# Reading a minibinder interface on acylphosphatase

A tyrosine projects from a helix of our target, the acylphosphatase of a Pseudonocardiales bacterium, and two helices of an 81-residue minibinder close around it. The complexes we discuss are models, and every outcome is computed from them, not measured.

The target sequence: MGEHARLSAWVDGRVQGVGYRYWIRSRARDLGLRGSATNLPDGRVVVVVQGPRDACQSLLEAMDGDDAPGWVGRLVHTWGELAPEPDGFRVG

The starting binder: SIEKLSPEESAKRKKEVAEKYPAIIEKVENALKKLSGSEKAKERKVYVILDKELDKIVVPDEELDFLHKLAMGAVKRLSAQ

Modelled complex:
Amino acid sequence: MGEHARLSAWVDGRVQGVGYRYWIRSRARDLGLRGSATNLPDGRVVVVVQGPRDACQSLLEAMDGDDAPGWVGRLVHTWGELAPEPDGFRVG
Amino acid sequence: SIEKLSPEESAKRKKEVAEKYPAIIEKVENALKKLSGSEKAKERKVYVILDKELDKIVVPDEELDFLHKLAMGAVKRLSAQ
Repeated sequence: MGEHARLSAWVDGRVQGVGYRYWIRSRARDLGLRGSATNLPDGRVVVVVQGPRDACQSLLEAMDGDDAPGWVGRLVHTWGELAPEPDGFRVG
Repeated sequence: SIEKLSPEESAKRKKEVAEKYPAIIEKVENALKKLSGSEKAKERKVYVILDKELDKIVVPDEELDFLHKLAMGAVKRLSAQ
């Protein structure tokens, strides 16, 4: 039972319409993370996950990794306070 | 997952989800049959289809899990020939 964390990431690049959100969902589900991946009107994807800190870190690395669909030009992230997070992973 | 389904229960849920979302399943199957490429390329095609089709409707998270399993099952079947 490791330390839990909340990660928010804003992903800029060719990341909408290329399967990025659903690929991230698959990785998050495998890691046991709760959260969401949402298309923003400006073309970015915002990813929010909560769970064990090492799992959140692993997802962060996957978001910018070579296996992800599309192409990530810039990723900005922050670690925040834990908050109530529904079970599952939403894509919007 | 907190809850595990027996193989029989899982198969029943897959059938129910396939019957509920037949247009998405058909689109996945047709796209994969036309795609020459690796299993990884087929997996990426599934993610692209889900990205486009599922933006239009709300799918409960549990049903989305089975929809994803159905799509990946098609990838494996069509990659084995």

That tyrosine is the target's Tyr22, and the binder's Tyr47, Leu50, Leu54 and Leu64 surround it. Nearby, binder aspartates pair with the target's Arg21, Arg25 and Arg29. A script makes replacements in the binder, and we compare each variant with the parent sequence, meaning the best design so far.

## 1. Position 52

With glutamine in place of Lys52, in the binder's third helix, the variant ranks about level with the parent sequence. Either side chain only grazes the target's Gly17, so the lost charge seems to matter little. The parent sequence stays.

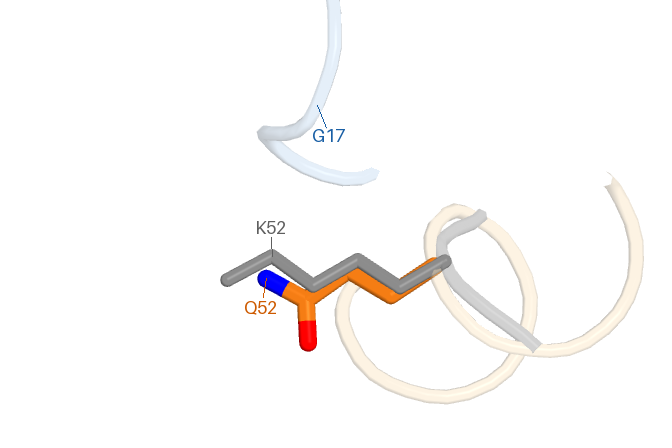
Glutamine in place of Lys52 near Gly17, with the old side chain gray, the new one orange and target residues blue. Each close-up shows one of several predicted models, with close polar atoms joined by dashes; the text follows the consensus of the predictions, so the two can differ.

## 2. Positions 55 and 68

Glutamate in place of Asp55, with tyrosine in place of His68, underperforms in silico. On the fourth helix, Tyr68 gains packing and a hydrogen bond with the target's Ser26. But Glu55 lacks the aspartate's salt bridge to the target's Arg21, and the binder's Arg44 loses a backbone hydrogen bond. The losses may outweigh the gain, and we keep neither replacement.

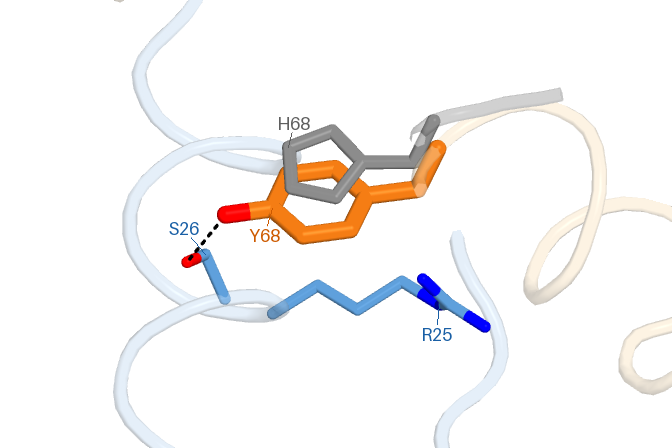
Tyrosine in place of His68, with the target's Arg25 and Ser26.

## 3. Positions 48 and 52

Alanine in place of Val48, together with glutamine in place of Lys52, ranks higher. Valine packs against the target's Val18, whereas alanine just brushes that loop, and the binder's Arg44 gains a hydrogen bond to the backbone of the target's Asp66. Since the glutamine alone is neutral, alanine is the likelier cause, perhaps by letting the helix settle differently. Both join the parent sequence.

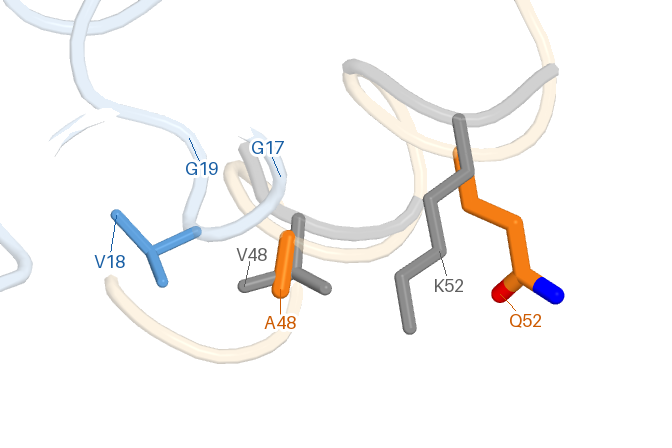
Alanine in place of Val48 and glutamine in place of Lys52, beside the target's Gly17, Val18 and Gly19.

## 4. Positions 1 and 64

Asparagine in place of Ser1 and alanine in place of Leu64 are predicted to weaken binding greatly. The binder's terminus hardly meets the target, but Leu64 lies against the target's Tyr22 and Arg25, a space alanine cannot fill. The binder's Leu50 also leaves that tyrosine. Lost packing is the probable cost, and we drop the pair.

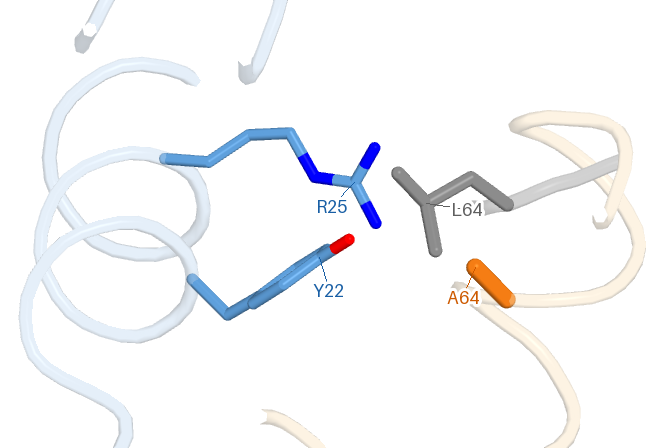
Alanine in place of Leu64, with the target's Tyr22 and Arg25.

## 5. Position 61

Phenylalanine in place of Asp61 is far inferior by the score. The aspartate, on the fourth helix, forms salt bridges with the target's Arg25 and Arg29. The ring instead packs along the target's Gly88, Phe89 and Arg90, which apparently cannot make up for the charge pairing. Aspartate stays.

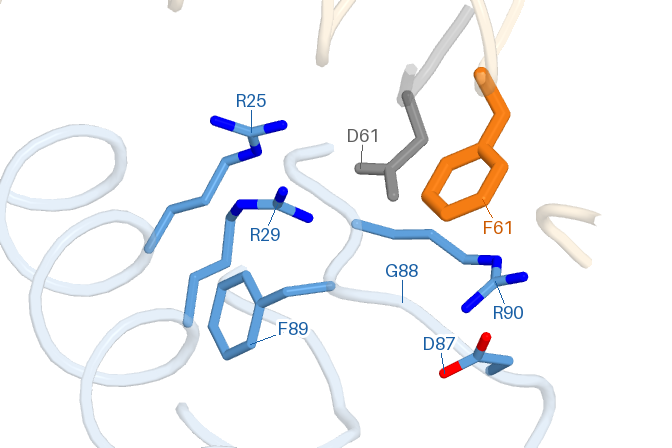
Phenylalanine in place of Asp61, among the target's Arg25, Arg29, Gly88, Phe89 and Arg90.

## 6. Positions 2 and 48

With threonine in place of Ile2 and lysine in place of Ala48, the variant ranks much lower. Threonine gives up the isoleucine's packing on the target's Arg29. Lysine presses on the target's Val18, while the binder's Tyr47 and Asp51 each lose some packing. Either replacement could be responsible, and both are discarded.

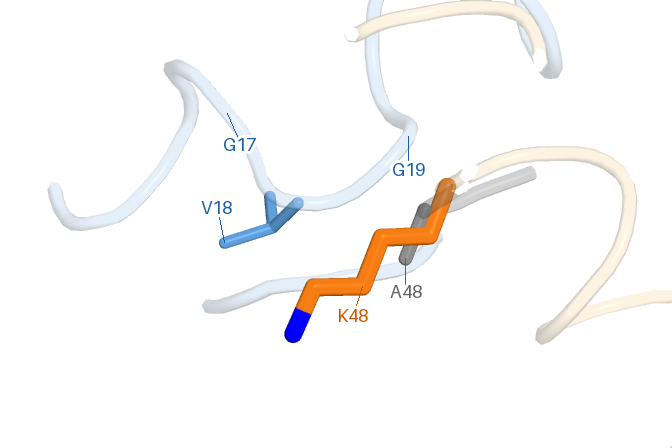
Lysine in place of Ala48, by the target's Gly17, Val18 and Gly19.

## 7. Position 44

Phenylalanine in place of Arg44 is predicted to strengthen binding. From the third helix, arginine donates hydrogen bonds to the backbone of a target loop. The ring instead rests on that loop's Asp67, Ala68 and Pro69. Covering this surface plausibly pays better than hydrogen bonds that compete with water. Phe44 enters the parent sequence.

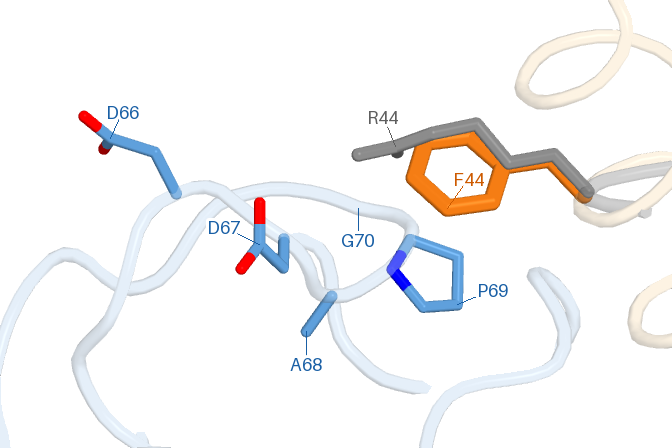
Phenylalanine in place of Arg44, against the target loop from Asp66 to Gly70.

## 8. Position 61

Glutamate in place of Asp61 is predicted to be harmless, though no improvement. It loses the target's Arg29, but keeps the salt bridge to Arg25 and hydrogen-bonds to the backbone of Phe89. Set beside the phenylalanine result, this suggests that charge matters more here than exact length. We retain aspartate.

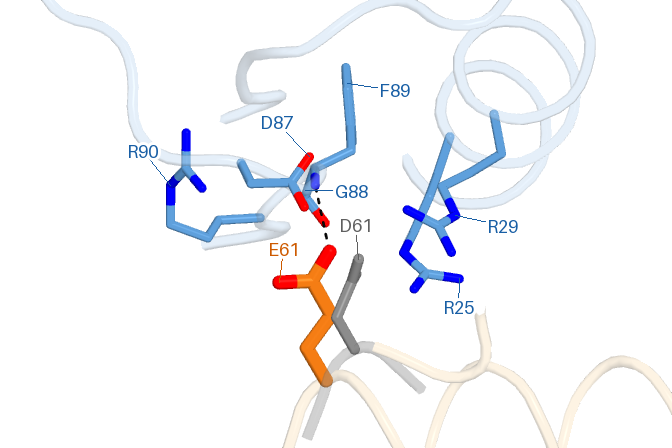
Glutamate in place of Asp61, with the target's Arg25, Arg29, Gly88 and Phe89.

## 9. Positions 44 and 47

Arginine in place of Phe44, combined with alanine in place of Tyr47, ranks lower. The first reverses an earlier gain. The second removes a ring that packs on the target's Gly19, Tyr22, Trp23 and Ser26 and hydrogen-bonds to that serine. The binder's Lys40 also loses its salt bridge. We cannot separate the tyrosine's share, and both rings stay.

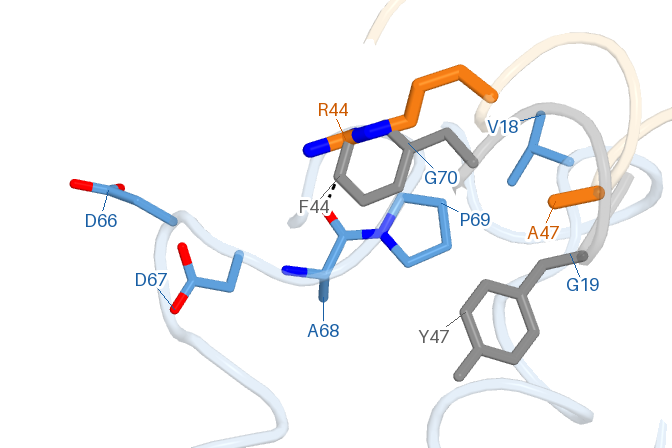
Arginine in place of Phe44 and alanine in place of Tyr47, near the target's Val18, Gly19, Ala68 and Pro69.

## 10. Positions 41 and 68

Glutamate in place of Ala41 and glutamate in place of His68 together outperform the parent sequence in silico. Position 41 has no lasting target contact before or after, while Glu68 turns a glancing touch on the target's Ser26 into a hydrogen bond. Tyrosine makes such a bond too, in a losing variant, so added negative charge near an arginine-rich surface may also count. Both glutamates are carried forward.

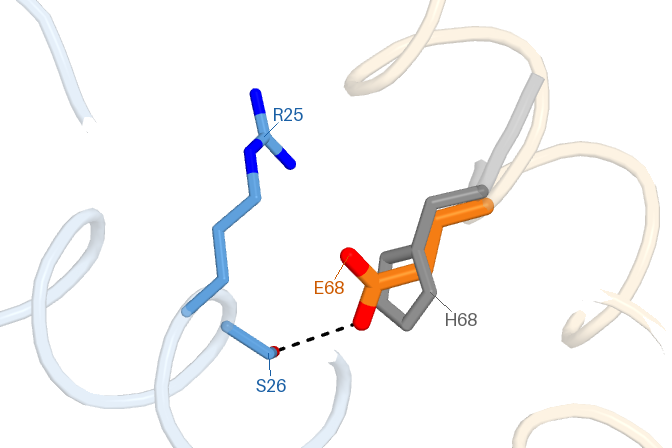
Glutamate in place of His68, with the target's Arg25 and Ser26.

## 11. Positions 44 and 48

Valine in place of Phe44, with glutamate in place of Ala48, leaves the ranking essentially unchanged. Valine reaches less of the target loop but still packs on Pro69, and glutamate only skims the target's Gly17 to Gly19. Both may be tolerated, or their effects may cancel. The parent sequence stands.

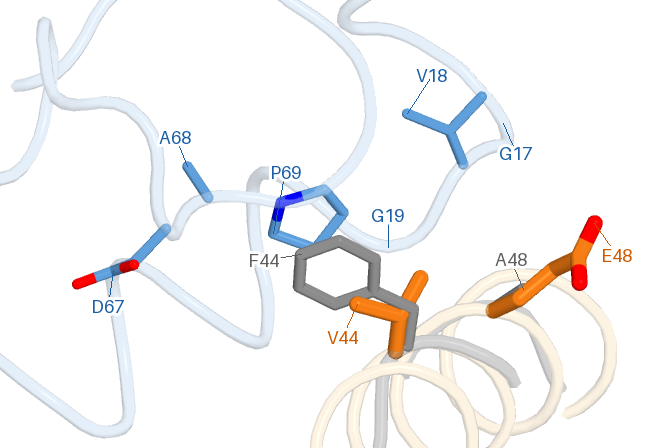
Valine in place of Phe44 and glutamate in place of Ala48, with the target's Gly17 to Gly19 and Asp67 to Pro69.

## 12. Positions 48 and 54

Valine in place of Ala48 and isoleucine in place of Leu54 are predicted to be very harmful. Valine again packs on the target's Val18, and isoleucine, like leucine, meets the target's Tyr22. The contacts do not explain so large a fall. Both residues branch close to the backbone, which helices tend to disfavor, and that may contribute. Neither is kept.

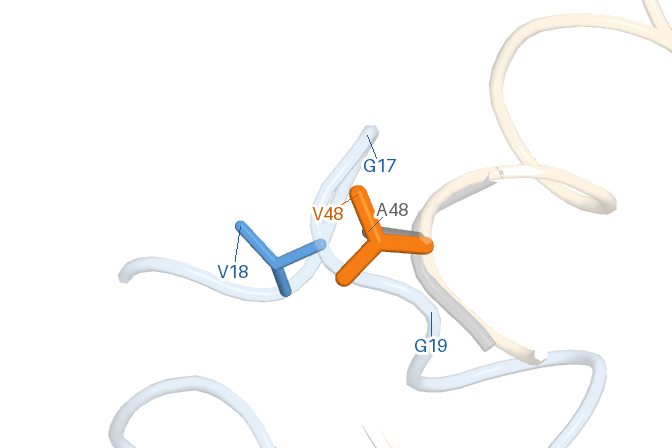
Valine in place of Ala48, beside the target's Gly17, Val18 and Gly19.

## 13. Positions 61 and 64

Glutamine in place of Asp61, alongside phenylalanine in place of Leu64, underperforms badly in silico. Phenylalanine preserves packing on the target's Tyr22 and Arg25, but neutral glutamine forfeits the salt bridges to Arg25 and Arg29. That fits a need for an acid at binder position 61, although the bulkier ring may share the blame. We set both aside.

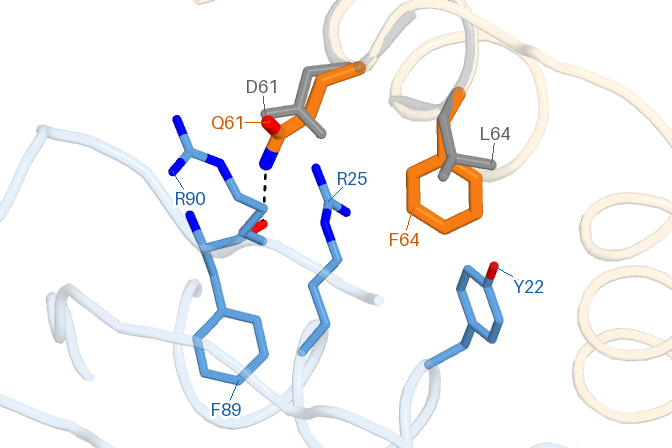
Glutamine in place of Asp61 and phenylalanine in place of Leu64, with the target's Tyr22, Arg25, Phe89 and Arg90, the old binder laid onto the new pose.

## 14. Positions 50 and 54

Glycine in place of Leu50 plus valine in place of Leu54 ranks far lower. Both leucines pack on the target's Tyr22, and the variant has no reliable modeled placement, so we cannot read new contacts. Shrinking both probably opens the tyrosine's pocket, and glycine may loosen the helix. The leucines remain.

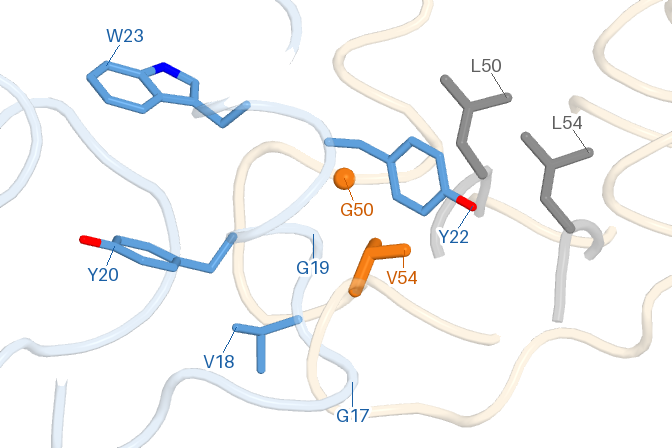
Glycine in place of Leu50 and valine in place of Leu54, laid onto the earlier design's pose near the target's Tyr22 and Trp23.

## 15. Positions 40 and 65

The variant with arginine in place of Lys40 and tryptophan in place of Asp65 is markedly inferior by the score. Arginine trades a salt bridge with the target's Asp67 for a hydrogen bond to the backbone of Asp66. Tryptophan leans on the target's Arg29 but cannot reproduce the aspartate's bridges to Arg25 and Arg29. Losing charge pairs at both sites is the likely cost, and neither replacement survives.

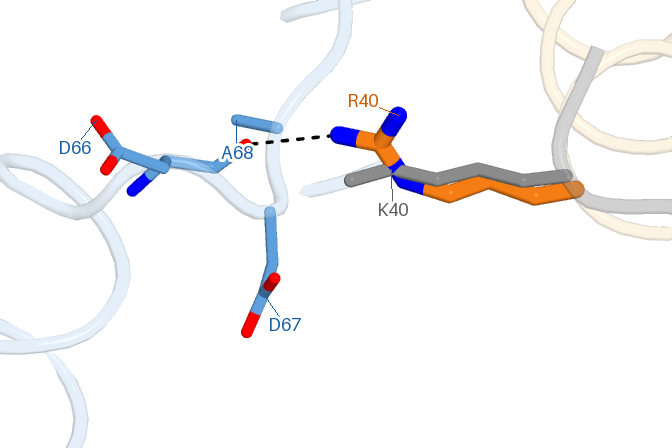
Arginine in place of Lys40, by the target's Asp66, Asp67 and Ala68.

## 16. Positions 44 and 65

Methionine in place of Phe44, paired with glutamate in place of Asp65, is predicted to weaken binding. Methionine packs on the target's Trp23 and Pro69 but leaves Asp67 and Ala68. Glutamate bridges to the target's Arg29 and misses Arg25. Either shift could explain the decline, and the parent sequence is unchanged.

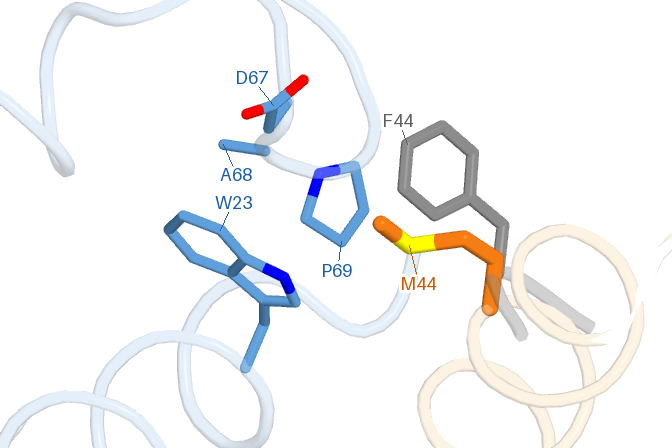
Methionine in place of Phe44, with the target's Trp23, Asp67, Ala68 and Pro69.

## 17. Positions 51 and 52

With phenylalanine in place of Asp51 and leucine in place of Gln52, the ranking drops steeply. The aspartate hydrogen-bonds to the backbone of the target's Gly19 and pairs with Arg21, and a bulky, uncharged ring can do neither. The variant cannot be placed on the target with confidence. Because position 52 is peripheral, we suspect the lost aspartate, and we keep neither replacement.

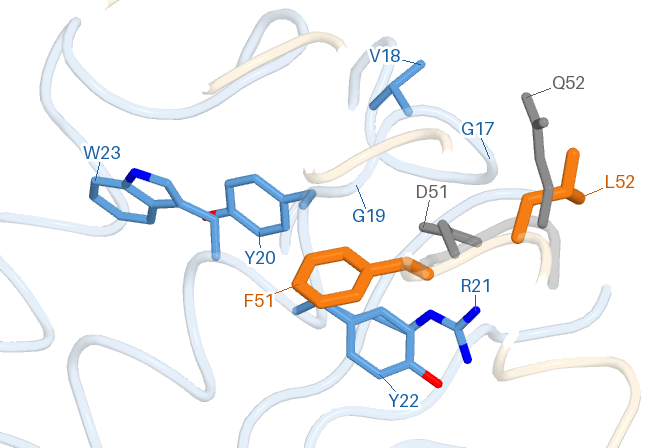
Phenylalanine in place of Asp51 and leucine in place of Gln52, laid onto the earlier design's pose by the target's Gly17 to Trp23.

## What this target asks of a binder

Variant 10 is the best overall, carrying Glu41, Phe44, Ala48, Gln52 and Glu68. It ranks far above the start, and its interface is predicted with confidence.

Its sequence: SIEKLSPEESAKRKKEVAEKYPAIIEKVENALKKLSGSEKEKEFKVYAILDQELDKIVVPDEELDFLEKLAMGAVKRLSAQ

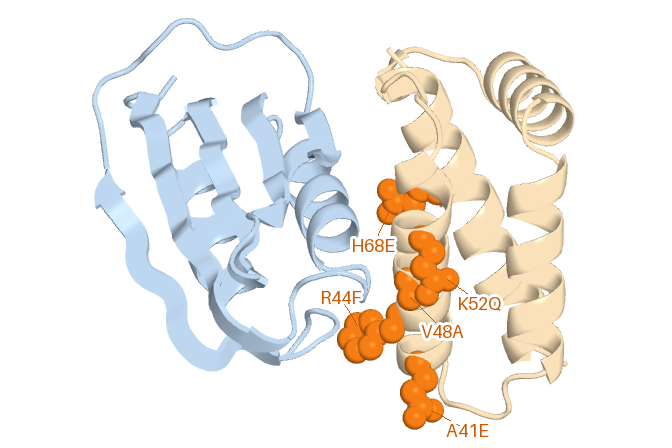
The final complex, with the target pale blue, the binder pale orange and side chains that differ from the start as orange spheres.

The predictions favor a hydrophobic collar around the target's Tyr22, built from the binder's Tyr47, Leu50, Leu54 and Leu64. Around it they favor matched charges: the binder's Asp51 at the target's Arg21 and Gly19 backbone, an acid at binder position 61 and aspartate at 65 facing the target's Arg25 and Arg29, and the binder's Lys40 opposite the target's Asp67. At the edges, they favor the binder's Phe44 over the target's Pro69, Ala48 near the target's Val18, and Glu68, tested only alongside Glu41, at the target's Ser26.

They disfavor shrinking the collar, exchanging interface acids for neutral or aromatic residues, and putting valine or lysine at binder position 48. Much of this evidence comes from paired replacements, so it supports the overall pattern more firmly than any single choice.